# Fitting a nanobody to a helical site on an Idiomarinaceae regulator

A protein surface that mixes greasy and polar side chains poses a double problem. A binder must cover the methionines and leucines while offering hydrogen bonds to the glutamines, asparagines and hydroxyl groups it takes out of water. Here that surface is a mostly helical site on a putative transcriptional regulator from Idiomarinaceae, and the binder is a nanobody (VHH). All structures and effects below come from computation, not from experiment.

Target sequence: MQNAISICKAFGDETRMQIMLMLFSAEELCVCELTAALDLSQPKISRHINILRGANLVESERRGQWMFYRIASSAPAWVDALLQSEQTQFGPALMRANERLSGMASRPSCC

Starting nanobody: DVQLVESGGGLVQPGGSLRLSCAASESSFRLNTMAWYRQGPGEQRELVAVIFSGGTPEYADSVKGRFTISRDNAKNMVYLLMSNLRPEDTAVYYCNRIFGGPWGQGTQVTVSS

Structure prediction before any mutation:
């Protein structure tokens, strides 16, 4: 059973909350999509992903040369409820993230 | 493959109104967080409005107060009510999940006298 304290500590960062909300909305994303959408360096995004994976909130899947991330199937049900509730608070940030990703539609595909 | 189908576009005069509709080609497809985008002539596609799965909307500044996004989860539909239309709103309008995958054909909105 995942420790609720460790899950809450993982959510206690604005970037990690945004990553989780993006994965909640899109179901899966690769690191390059997250870096483009959040306008952060790949090392920073990878560090945050590793924290989320350490809390068993995110799982990965390799497809060819690319790594895809999704919310872990083992995550407790209350995590989904938290993310659904937090979408409103992060609405403008999610719109900005989407604009960055959409504006880079001609960038090399991760898939 | 599921496709998103946009409809409701047309030619309107400045100050007019239109309601766009968005449906998935299969009723089992979950819409989750949905958005409307538009692409004007020679422009990049831009986000116009978002509606979260719980129904809360967010809007681009350029359309706040004029456009209303809504959803009907029972019908698996998303709508964009556009009021007080301006020539600058002329574009092909697309719906998609936020951060989402393939694009539909879109629906053309033309605002001209």
């Amino acid at each position: 059973m995942q420790n609720a304290i460790s899950i809450c500590k993982a959510f206690g960062d604005e970037t990690r909350m945004q990553i989780m909300l993006m994965l909640f909305s899109a179901e899966e994303l690769c690191v390059c999509e997250l870096t483009a959408a959040l306008d952060l360096s790949q090392p920073k995004i990878s560090r945050h992903i590793n924290i989320l994976r350490g809390a068993n909130l995110v799982e990965s899947e390799r497809r060819g040369q690319w790594m895809f991330y999704r919310i872990a199937s083992s995550a407790p049900a209350w995590v989904d409820a938290l993310l659904q509730s937090e979408q409103t608070q992060f609405g403008p940030a999610l719109m900005r993230a989407n604009e960055r990703l959409s504006g880079m539609a001609s960038r090399p595909s991760c898939c | 493959d599921v496709q998103l189908v946009e409809s409701g576009g047309g030619l309107v005069q400045p100050g007019g109104s239109l309601r766009l509709s968005c449906a998935a080609s299969e009723s089992s497809f979950r819409l989750n967080t949905m958005a409307w985008y538009r692409q004007g002539p020679g422009e990049q596609r831009e986000l116009v409005a978002v509606i979260f799965s719980g129904g809360t909307p967010e809007y681009a500044d350029s359309v706040k107060g004029r456009f209303t996004i809504s959803r009907d989860n029972a019908k698996n539909m998303v709508y964009l009510l556009m009021s007080n239309l301006r020539p600058e709103d002329t574009a092909v309008y697309y719906c998609n999940r936020i951060f989402g995958g393939p694009w539909g054909q879109g629906t053309q909105v033309t605002v001209s006298s």

Residues are numbered sequentially along each chain, not by an antibody scheme. At the outset, the binder's CDR2 lies along the target helix from Gln87 to Met95, and its CDR3 reaches target Met22, Ala26, Leu94 and their neighbors. Each step alters the parent, meaning the best design so far, and is compared with it.

Step 1. Computed against the parent, P57I in CDR2 is about flat for binding. Neither proline nor isoleucine makes steady contact with the target, so the exchange probably matters little to the interface. The parent is kept.

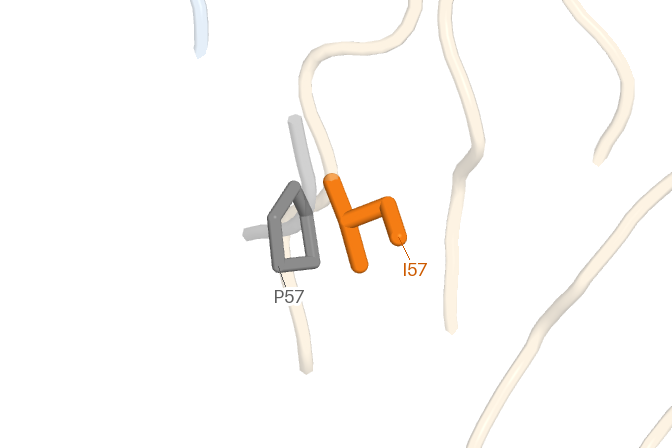
P57I, with no target residue near enough to draw; close-ups show the old side chain in gray, the new one in orange and target residues in blue. Here and below, any dashes link polar atoms that lie close in one sampled model; the text counts only contacts that most of the models share.

Step 2. According to the structural model, F99I in CDR3 greatly decreases binding. Phe99 rests against target Met22, Ser25, Ala26, Leu94, Ala97, Asn98 and Leu101, whereas the isoleucine variant cannot be placed on the target with confidence. A short, branched side chain presumably cannot fill this largely nonpolar pocket as the ring does. Phe99 stays.

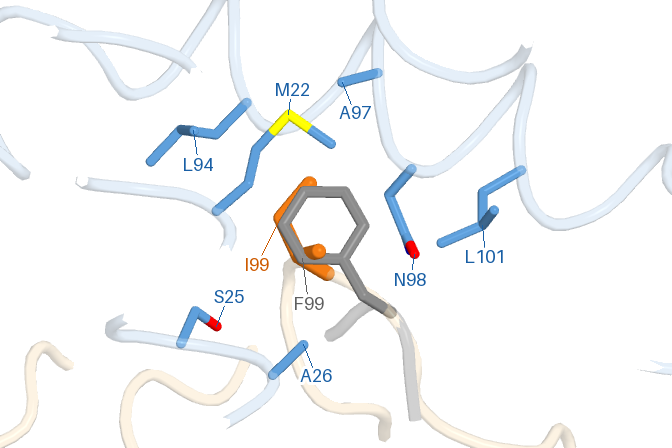
F99I beside target Met22, Ser25, Ala26, Leu94, Ala97, Asn98 and Leu101.

Step 3. If Y59R were made in CDR2, predicted binding would be essentially untouched. Tyrosine and arginine both merely graze target Met95, and the loss of contact between binder Glu58 and target Pro92 has little apparent cost. The parent is unchanged.

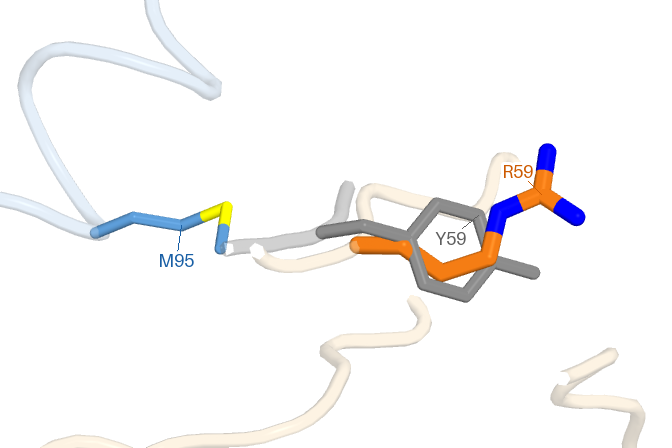
Y59R near target Met95.

Step 4. Together, T33I in CDR1 and F52N in CDR2 are computed to be negative for binding. Thr33 hydrogen-bonds to target Gln87 and touches Ser25, while Ile33 only leans on Gln87. Phe52 covers target Gln87, Gly91 and Leu94, while Asn52 finds no steady partner. Binder Thr56 and Glu58 also lose some packing. Either the missing hydroxyl or the missing nonpolar cover could be responsible, and both substitutions are dropped.

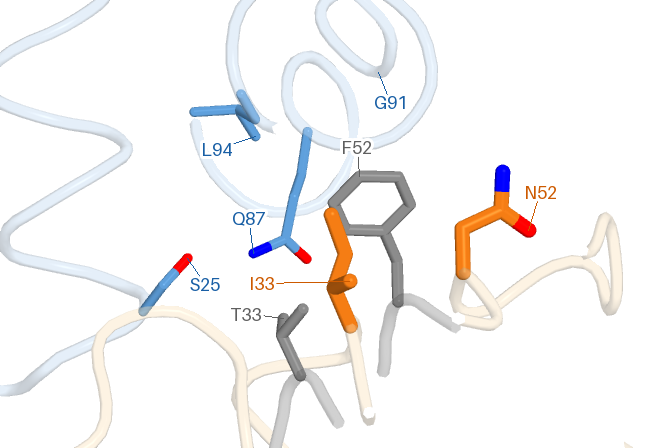
T33I and F52N with target Ser25, Gln87, Gly91 and Leu94.

Step 5. In the model, Y59I with I98Q in CDR3 leaves binding about the same. Ile59 brushes target Met95 as tyrosine does. Gln98 keeps the old isoleucine's contact with target Asn98 but trades Leu94 for a hydrogen bond to Ser25. Binder Tyr37 gains contact with target Ser102, while binder Phe52, Thr56 and Glu58 each lose some packing. Gains and losses may cancel, and the parent stands.

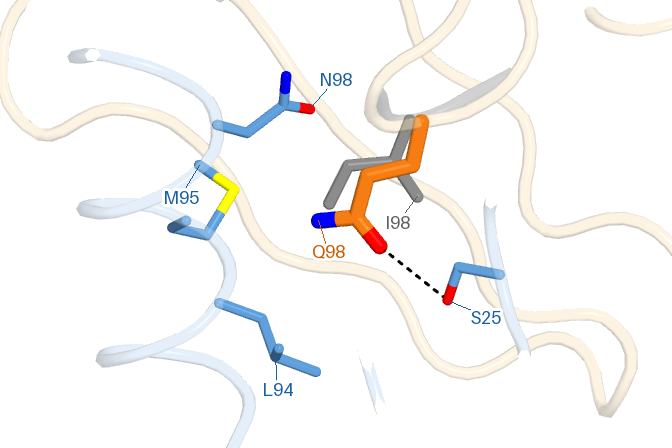
I98Q among target Ser25, Leu94, Met95 and Asn98.

Step 6. If G54N were made in CDR2, predicted binding would improve. Glycine scarcely reaches target Gln84. Asparagine hydrogen-bonds to the Gln84 backbone and to target Thr88, and its own backbone bonds to Gln87. An amide can both donate and accept, which likely suits this polar stretch of helix. This design becomes the parent.

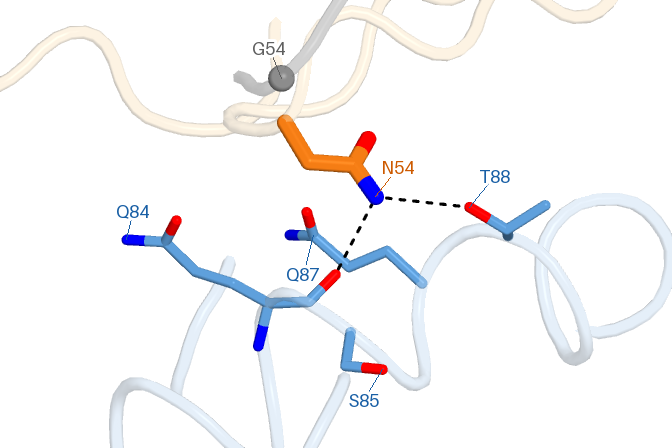
G54N beside target Gln84, Ser85, Gln87 and Thr88.

Step 7. The computed effect of T56S in CDR2 is roughly neutral. Serine keeps threonine's hydrogen bond to target Thr88 but loses the packing against it, suggesting that the hydroxyl matters more than the methyl group. Thr56 is retained.

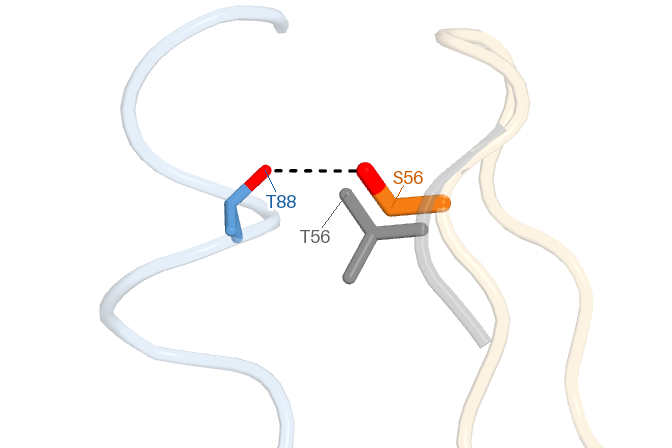
T56S next to target Thr88.

Step 8. The model finds binding largely unaffected by F52L. Leucine still covers target Gln87 and Leu94, though not Gly91. Binder Thr33 and Ile98 gain contacts around target Ser25, Ala26 and Leu94, while binder Thr33, Tyr37 and Asn54 lose hydrogen bonds. A sizable nonpolar side chain seems sufficient here, with or without a ring. Phe52 remains.

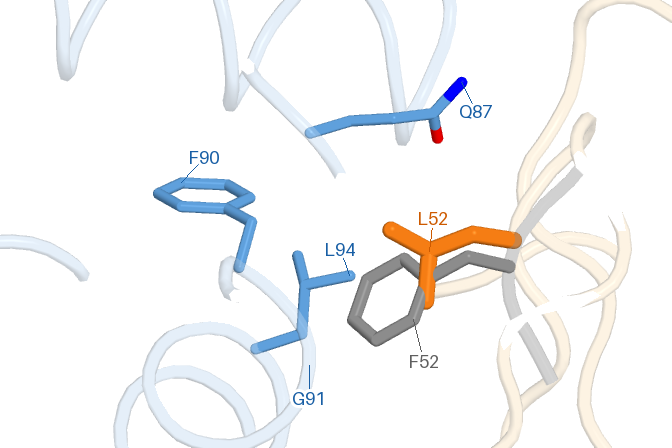
F52L with target Gln87, Phe90, Gly91 and Leu94.

Step 9. If R30H were made in CDR1, predicted binding would be compromised. Neither residue steadily touches the target, so direct contacts do not explain this. Elsewhere, binder Glu26 comes close to the like-charged target Glu27, and binder Asn54 and Phe99 lose hydrogen bonds, which hints at an indirect effect on the pose. Arg30 is kept.

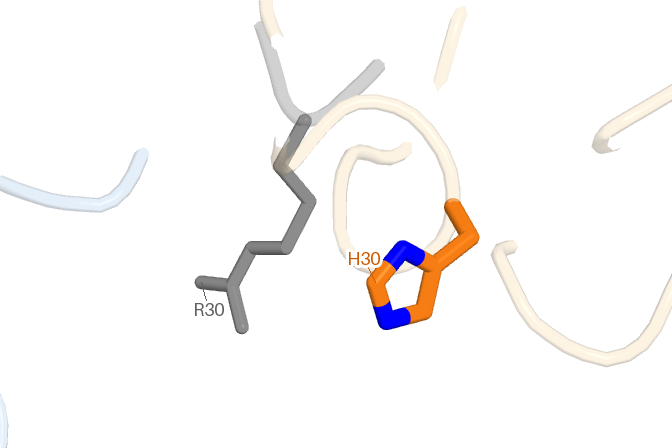
R30H, with the old binder laid onto the new pose and no target residue near enough to draw.

Step 10. Computed against the parent, I98F is positive for binding. In this parent, Ile98 touches only target Asn98, whereas phenylalanine also reaches Ser25 and Leu94. Binder Asn54 gains packing on target Gln84 and Gln87, although binder Phe99 and Gly100 lose backbone hydrogen bonds. The broad ring probably bridges a gap between target helices. Phe98 is carried forward.

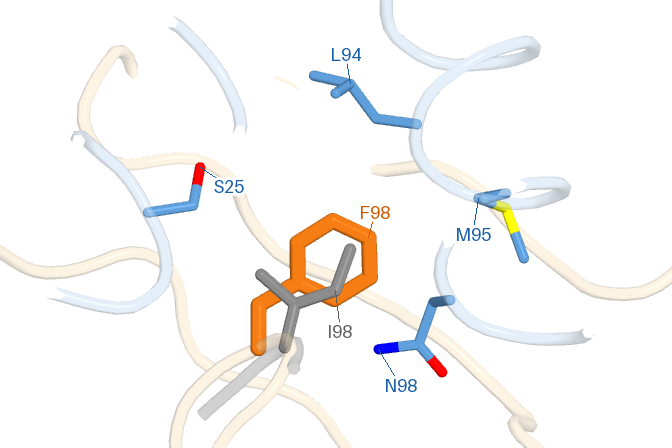
I98F among target Ser25, Leu94, Met95 and Asn98.

Step 11. According to the model, N54S with T56S decreases binding. Ser54 keeps only the backbone bond to target Gln87, giving up asparagine's packing and its bonds to Gln84 and Thr88. Ser56 still bonds to Thr88 but no longer packs against it. Since T56S alone is neutral on an earlier parent, the loss of the longer amide is the likelier cause. Neither substitution is adopted.

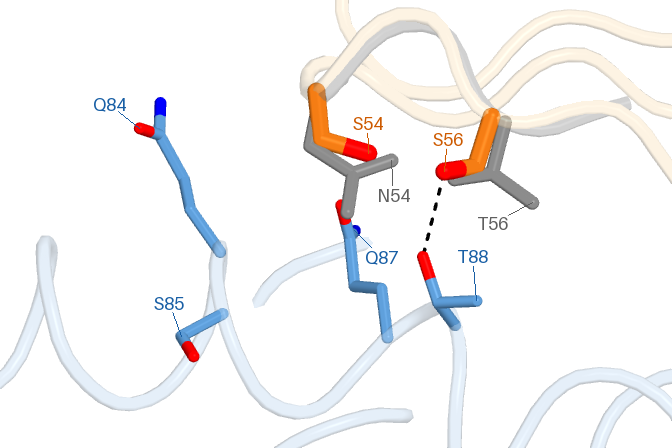
N54S and T56S along target Gln84, Ser85, Gln87 and Thr88.

Step 12. If F98L were made, predicted binding would weaken. Leucine holds on to target Asn98 but lets go of Ser25 and Leu94, and binder Asn54 loses much of its grip. New contacts from binder Phe99 to target Leu94 and from Gly100 to Arg107 appear not to compensate. Like isoleucine, leucine seems to lack the ring's reach, so Phe98 stays.

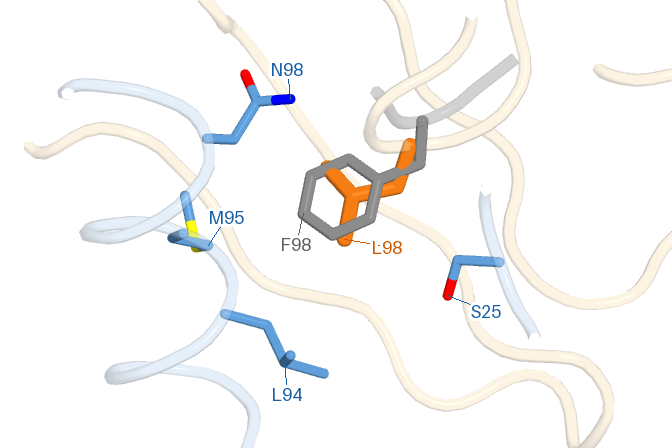
F98L among target Ser25, Leu94, Met95 and Asn98.

Step 13. The computed effect of S53T in CDR2 is negative for binding. Both residues hydrogen-bond to target Gln87 through side chain and backbone, so their own contacts offer no explanation. Binder Gly100 gains a bond to target Arg107, while Asn54 stops packing on Gln87, perhaps because the added methyl crowds the loop. Ser53 is kept.

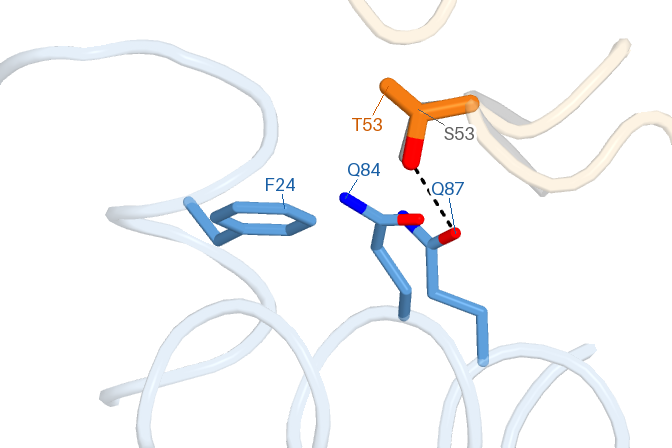
S53T near target Phe24, Gln84 and Gln87.

Step 14. The model has T56I decreasing binding. Isoleucine packs against target Thr88 but cannot hydrogen-bond to it, and binder Asn54 loses its bonds to Gln87 and Thr88, despite some gains in CDR3. With serine tolerated in step 7, the hydroxyl looks like the useful part of Thr56. The parent stands.

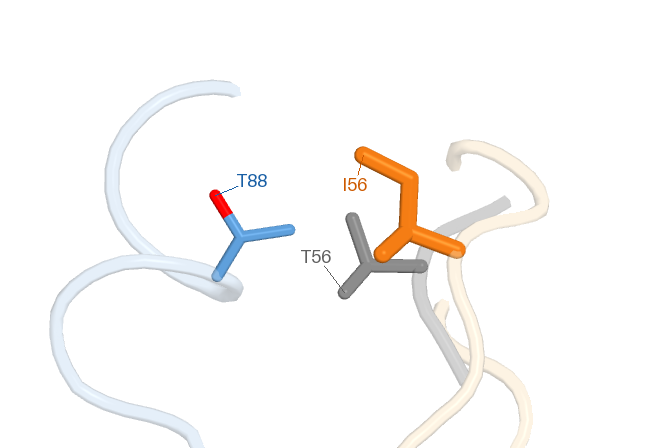
T56I next to target Thr88.

Step 15. If T33S and P57L were made together, predicted binding would improve. Ser33 keeps threonine's hydrogen bond to target Gln87 but gives up bonding and packing with Ser25. Leu57, like proline, has no steady target contact. These contacts do not account for the gain, and neither substitution can be credited alone. Both enter the parent.

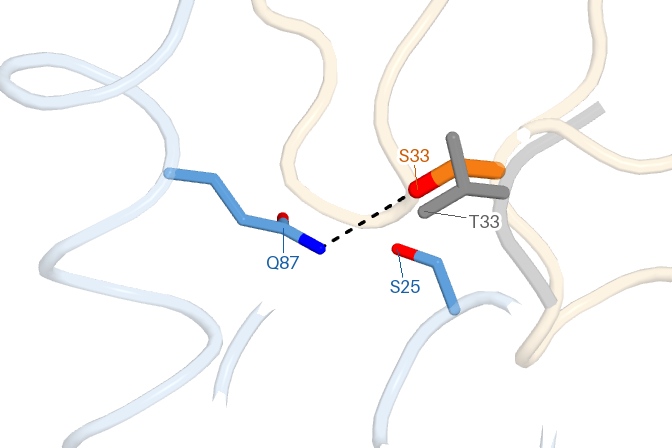
T33S with target Ser25 and Gln87.

Step 16. Computed against the parent, N32Y in CDR1 with G101T in CDR3 is about flat for binding. Tyr32 grazes target Glu27, where asparagine has no steady contact, and Thr101 rests on target Arg107, which glycine hardly reaches. Touching these loop residues apparently adds little, and the pair is set aside.

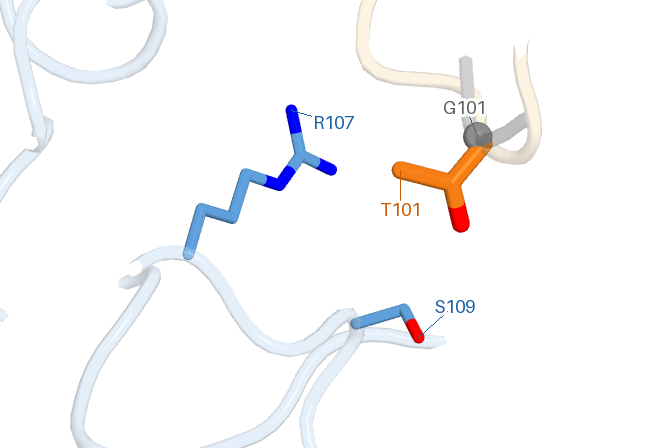
G101T near target Arg107 and Ser109.

The best design overall is the one from step 15, carrying T33S, G54N, P57L and I98F. It is predicted to bind far better than the starting nanobody, and its modelled interface is confident.

Final nanobody: DVQLVESGGGLVQPGGSLRLSCAASESSFRLNSMAWYRQGPGEQRELVAVIFSNGTLEYADSVKGRFTISRDNAKNMVYLLMSNLRPEDTAVYYCNRFFGGPWGQGTQVTVSS

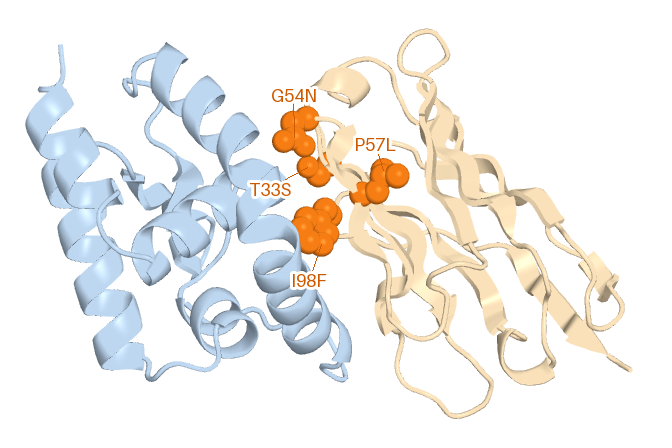
The final complex, with the target in pale blue, the binder in pale orange and side chains that differ from the start as orange spheres.

For this target, the predictions favor an aromatic pair in CDR3. Binder Phe99 occupies the pocket around target Met22, Ala26, Ala97 and Leu101, while binder Phe98 covers target Leu94, Met95 and Asn98. Binder position 52 adds nonpolar cover over target Gln87 and Leu94, with phenylalanine or leucine. Around these, the final model has binder Tyr37 hydrogen-bonding to target Asn98, binder Leu47 and Glu58 resting on target Met95, and binder Arg97 forming a salt bridge with target Glu27, though none of these supporting positions is varied here.

At the polar patch of target Gln84, Gln87 and Thr88, the predictions favor compact hydrogen-bonding side chains on the binder: asparagine at 54, serine at 53, and a hydroxyl at 33 and 56. They argue against replacing either CDR3 ring with an aliphatic side chain, shortening Asn54, branching Ser53, removing the hydroxyl at 56, or combining T33I with F52N. Binder positions 57 and 59 appear tolerant, but a residue without target contacts is not always free to change, and Arg30 is favored over histidine.